# Reading the surface of THEM4 with a minibinder

A leucine lies on a strand of the target, the gammaproteobacterial acyl-coenzyme A thioesterase THEM4, a greasy spot in a largely polar and charged neighbourhood. Around it sits our binder, a helical protein of 89 residues.

Target: MAAATSPYDPGSQEATYWQARQRLASATRALNEKLVSTDIDPELAAALTEKIEGLAAELSQAQQVTGLVDMAKRGQRGTIDDVMGELVSVGGRSHPCSPELLWQEEPNRIIGTVTFGQAFEGPPGHVHGGWVAGVLDHLMGMTHVRTGHPGMTGGLSVRYLKPTPLNQRIEVSAQATELDDKRTEVKAEMRFGETTTATAEAIFVRVDREKFGFETP

Starting binder: SSEEDVRELERKLEELEREIEEAKREAEASGDPEVRREGRALYNIFKEIIERFKAGALTPEEFFRQIGYEDELAREILRLAEKIERRRR

Every structure and outcome here is computed, not measured.

The leucine is the target's L102. The binder's second helix crosses it and the neighbouring strands, the following loop meets the target helix bearing R23 and S26, and the third helix lies near the target's E100. Each trial mutates the current lead, the best binder so far.

## 1. A41F

Is A41F an upgrade?

Result: No, it is a large predicted downgrade. The binder's A41, in helix 2, fits against the target's Q104 and I111. With phenylalanine there, no reliable bound arrangement emerges, perhaps because the ring needs more room than the strands allow.

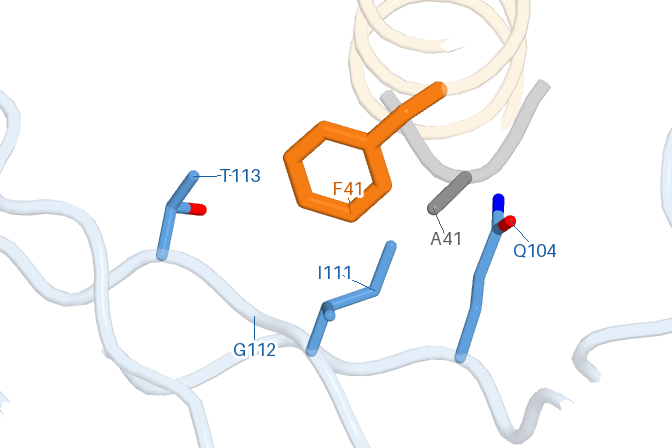
A41F beside the target's Q104 and I111, with the old side chain gray, the new one orange and target residues blue. In every panel, a dashed line is a polar contact in that particular model; the text goes by what most predictions agree on, which may be fewer bonds.

## 2. E34K

What happens to binding in the E34K variant?

Result: It is predicted to stay put. The binder's E34, in helix 2, forms a salt bridge with the target's R109, whereas lysine finds no lasting partner. The binder's Y69 meanwhile gains contact with the target's N167. The bridge seems dispensable, but the lead stays unchanged.

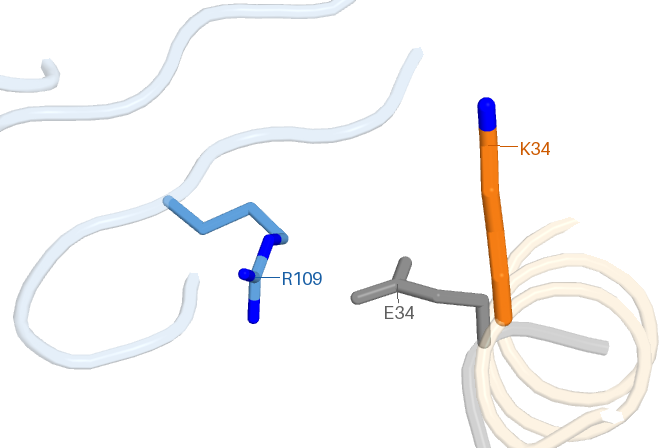
E34K with the target's R109.

## 3. L58I and Q66M

Does the L58I, Q66M variant outperform the current lead?

Result: No, they are predicted to bind alike. In the binder's loop, L58 only grazes the target's R23 and S26, while isoleucine settles against S26. In helix 3, methionine touches the target's E100 and L102 just as glutamine does. Neither mutation is kept here.

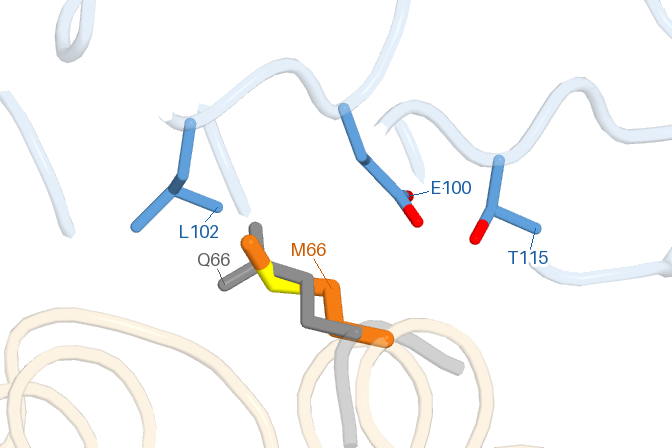
Q66M near the target's E100, L102 and T115.

## 4. A57K and L58R

Is A57K with L58R an upgrade?

Result: No, predicted binding is far worse. The binder's A57 touches the target's Q22 and makes a backbone hydrogen bond with R23, which L58 also brushes. The variant cannot be docked with confidence. Added positive charge near R23 may be repelled, though either mutation could be responsible.

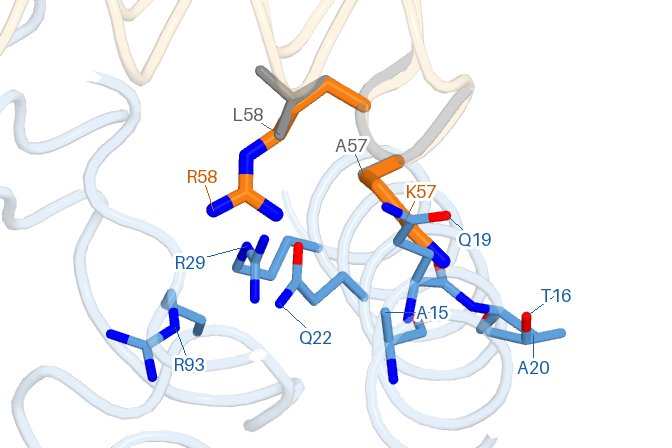
A57K and L58R near the target's Q19, Q22, R29 and R93.

## 5. A41K, E61Q and I67V

What happens to binding with A41K, E61Q and I67V?

Result: It is expected to fall sharply, and the placement becomes uncertain. Lysine puts a long, charged chain where the binder's A41 meets the target's Q104 and I111. In helix 3, E61Q removes the charge pairing with the target's K34, and I67V shortens a residue just reaching the target's R169. Trial 1 makes position 41 a suspect, but it is not isolated here.

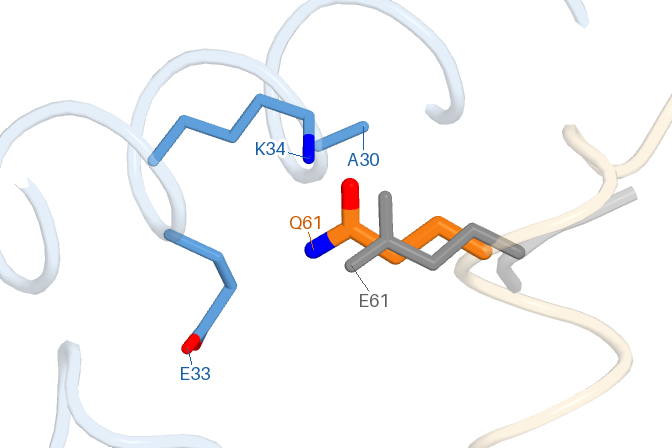
E61Q beside the target's A30, E33 and K34.

## 6. A55M and Q66E

Does the A55M, Q66E variant outperform the current lead?

Result: No, it is predicted to underperform badly, with no dependable docking. The binder's A55, at the end of helix 2, skims the target's Q19, and Q66 rests on the target's E100 and L102. A glutamate beside another acid and a leucine is plausibly unwelcome, although the bulkier M55 may contribute.

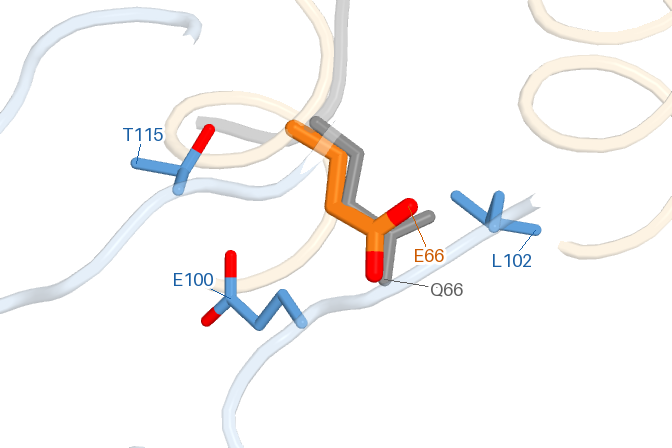
Q66E near the target's E100, L102 and T115.

## 7. F53L, L58I and Q66M

Is the combination of F53L, L58I and Q66M an upgrade?

Result: Yes, it is a predicted upgrade, and all three enter the lead. As in trial 3, the binder's I58 meets the target's S26, and M66 lies on E100 and L102. The difference from that trial is F53L in helix 2, yet neither phenylalanine nor leucine steadily touches the target. The effect may be indirect: the binder's neighbouring R52 now has its like-charge encounter with the target's R93 instead of R29.

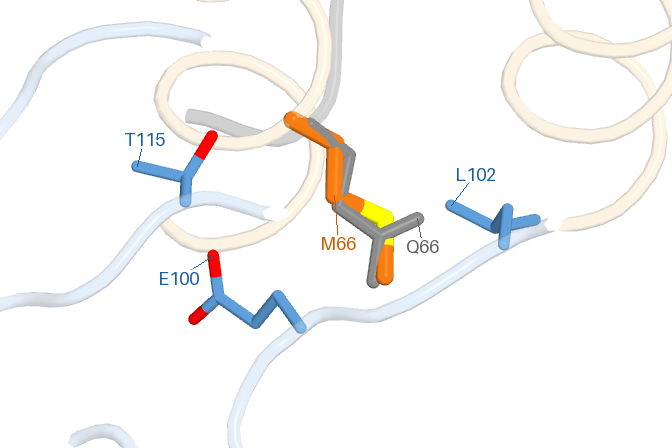
Q66M with the target's E100, L102 and T115.

## 8. F46D

What happens to binding in the F46D variant?

Result: The prediction drops steeply. The binder's F46, in helix 2, leans on the target's R169. Aspartate could in principle pair with that arginine, but in this background no convincing complex forms, and the contacts do not tell us why.

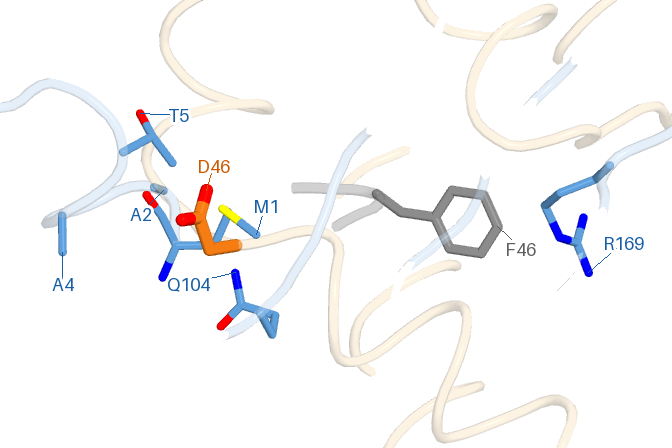
F46D near the target's T5, Q104 and R169.

## 9. N44K and T59Q

Does the N44K, T59Q variant outperform the current lead?

Result: No, its predicted binding is much poorer. The binder's N44, in helix 2, touches the target's Q104. In the loop, T59 nestles against the target's R23, S26 and A27 and hydrogen-bonds to S26. With longer side chains at both places the binder finds no clear seat, and we cannot divide the blame.

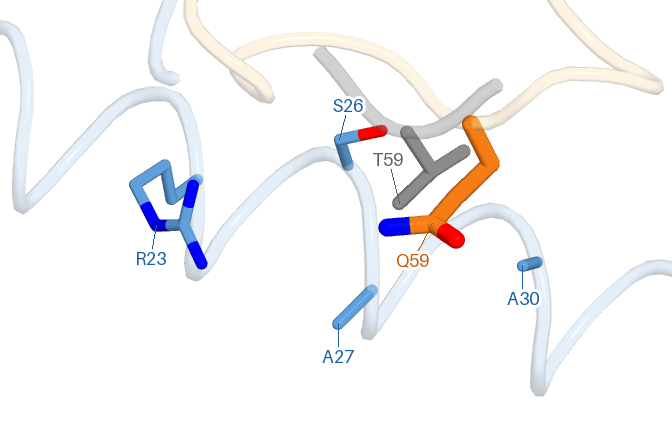
T59Q beside the target's R23, S26, A27 and A30.

## 10. A41P, A55K and A57Y

Are A41P, A55K and A57Y together an upgrade?

Result: No, they are a predicted downgrade. The binder's P41 still touches the target's Q104 and I111, and K55 keeps alanine's backbone hydrogen bond to Q19. Y57 lies against Q19 and Q22 but loses the backbone bond with R23. The binder's R37 also loses its packing against the target's E106 and I111, while I45 picks up T113. Proline may distort helix 2, though the loop change could matter as much.

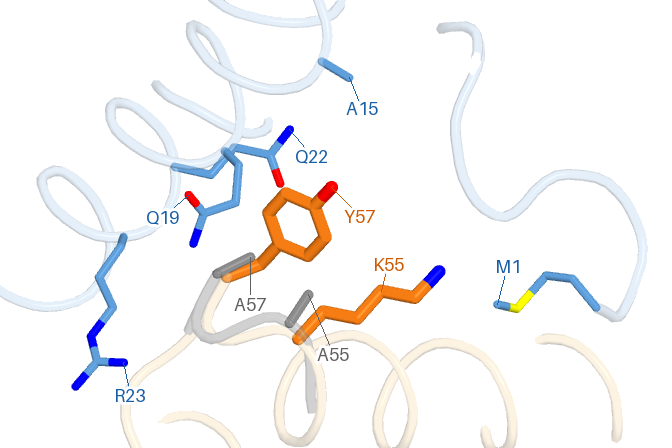
A57Y and A55K near the target's Q19, Q22 and R23.

## 11. E34D, A41L and A57V

What happens to binding with E34D, A41L and A57V?

Result: It is expected to go down. The binder's shorter D34 loses the target's R109, L41 keeps I111 but not Q104, and V57 trades the backbone bond with R23 for contact with Q19. The binder's R37 stops packing against R109 and I111, and E38 loses its bridge to the target's R191. Since trial 2 gives up the R109 bridge harmlessly, the enlarged alanines are likelier causes.

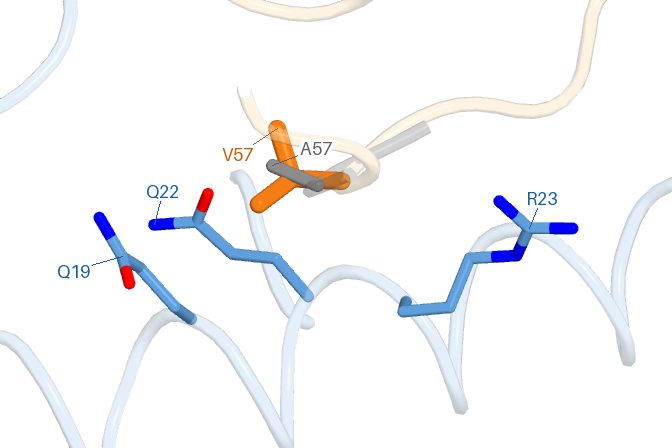
A57V with the target's Q19, Q22 and R23.

## 12. T59M

Does the T59M variant outperform the current lead?

Result: No, it falls far behind in predicted binding. Methionine lacks the hydroxyl of the binder's T59, which sits against the target's R23, S26 and A27 and hydrogen-bonds to S26. In this background the variant has no trustworthy placement, so we have no new contacts to explain the drop.

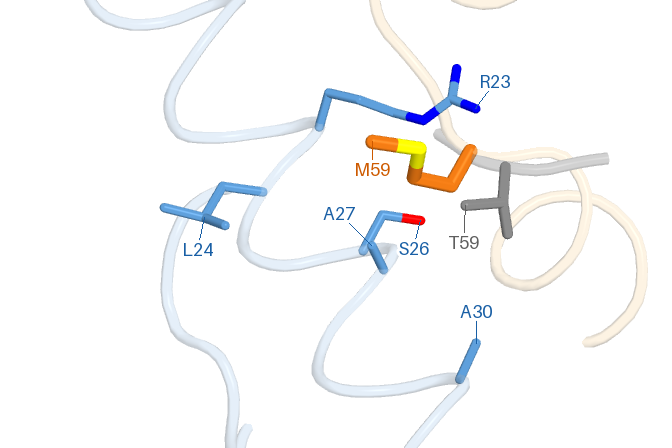
T59M near the target's R23, S26, A27 and A30.

## 13. N44H

Is N44H an upgrade?

Result: No, it is a severe predicted downgrade, leaving the docking unresolved. The binder's N44 sets a small amide against the target's Q104. Histidine here, like lysine in trial 9, is larger, which suggests that this spot prefers a compact polar group.

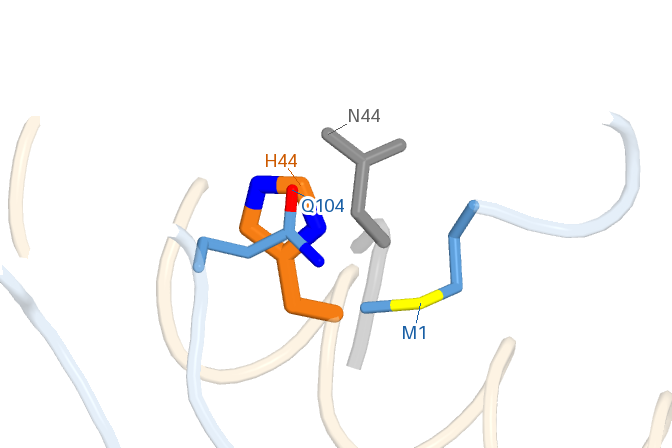
N44H beside the target's M1 and Q104.

## 14. E38R

What happens to binding in the E38R variant?

Result: It is predicted to go up, and R38 joins the lead. The binder's E38, in helix 2, bridges to the target's R191 but sits near the like-charged E171. Arginine reverses this, bridging to E171 and lying against it, with R191 now the like charge. The added packing may tip the balance.

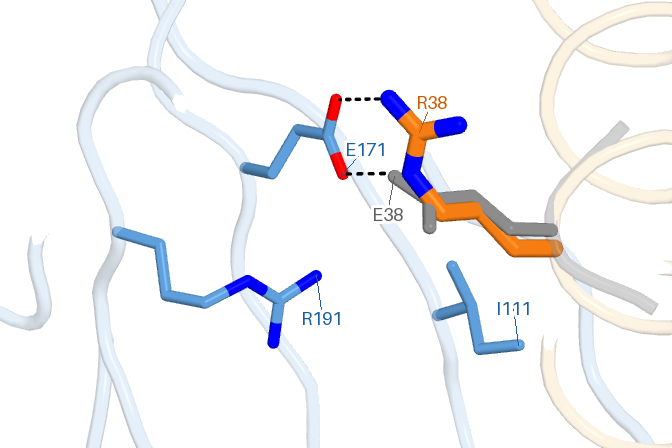
E38R with the target's I111, E171 and R191.

## 15. F46D and T59M

Does the F46D, T59M variant outperform the current lead?

Result: Yes, it is predicted to bind better, and both mutations are kept. The binder's D46 replaces phenylalanine's packing on the target's R169 with a salt bridge. M59 loses R23 but retains S26, A27 and the backbone bond to S26. Each mutation alone fares very badly on the lead that lacks R38. We cannot tell whether they need each other, R38 or both.

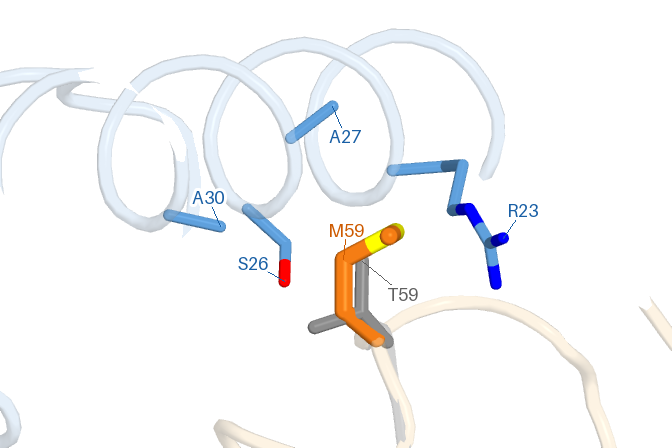
T59M with the target's R23, S26, A27 and A30.

## 16. K47R and E70D

Is K47R with E70D an upgrade?

Result: No, it is a major predicted downgrade, with no credible bound position. The binder's K47, in helix 2, has no stable target partner, and E70, in a loop, only skirts the target's N167 and Q168. Both mutations preserve charge, and the contacts leave the loss unexplained.

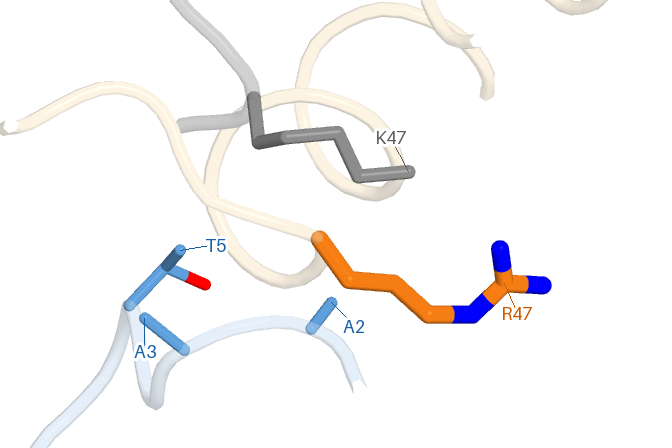
K47R near the target's A2, A3 and T5.

## 17. D46S

What happens to binding in the D46S variant?

Result: It goes down in the prediction. The binder's salt bridge to the target's R169 becomes a hydrogen bond from serine. Elsewhere, the binder's R37 loses the target's E106 and R65 stops packing against E100, while I45 gains T113. The negative charge appears to help hold this lead in place.

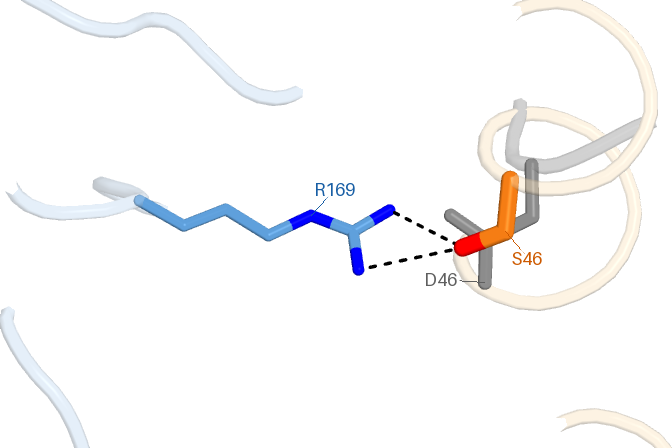
D46S with the target's R169.

## 18. E62R

Does the E62R variant outperform the current lead?

Result: No, it is predicted to underperform. The binder's E62, in helix 3, hydrogen-bonds to the target's S26 and bridges to R29, despite the nearby E100. Arginine gives these up to pair with E100, which the binder's R65 then loses. New contacts from the binder's I45 to T113 and M66 to R169 apparently do not compensate.

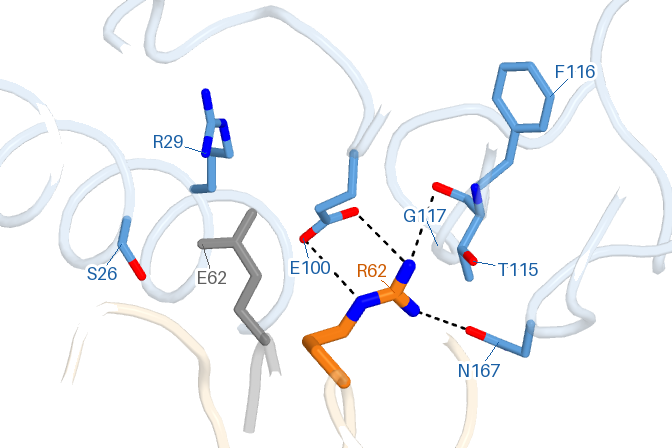
E62R near the target's S26, R29 and E100.

## What this target wants

The best design comes from trial 15 and carries E38R, F46D, F53L, L58I, T59M and Q66M. Its modelled interface is confident, and its predicted binding is far better than the start's.

Final binder: SSEEDVRELERKLEELEREIEEAKREAEASGDPEVRRRGRALYNIDKEIIERLKAGAIMPEEFFRMIGYEDELAREILRLAEKIERRRR

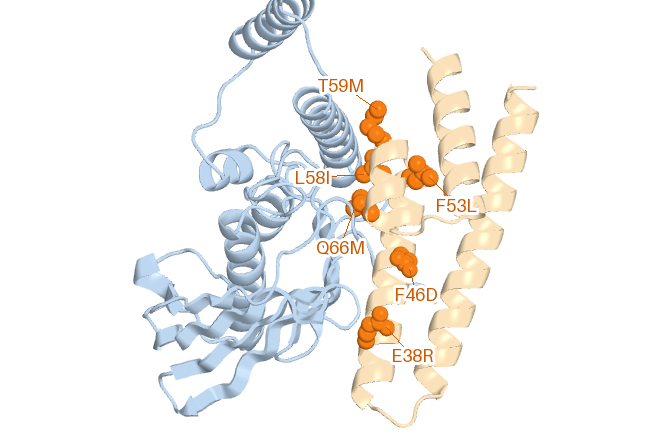
The final complex, with the target pale blue, the binder pale orange and side chains that differ from the start as orange spheres.

The favored design covers the target's L102 with the binder's hydrophobic I45, I49 and M66, although the isoleucines are never varied. Facing the target's Q104, the predictions favor alanine at 41 and asparagine at 44. In the loop, they favor a small residue at 57, whose backbone bonds to the target's R23, with I58 and M59 against S26. Behind the interface, leucine is preferred at 53 in the company of I58 and M66.

Around this centre, the predictions favor matched charges: binder R38 with target E171, D46 with R169, E62 with R29 and R65 with E100. The binder's R37 also pairs with E106, while the bridge from E34 seems optional.

They disfavor bulk at 41 and 44 and a positive charge at 62, and less certainly bulk at 57 and an acid at 66. D46 and M59 are favored only together and alongside R38, so neither should be borrowed alone.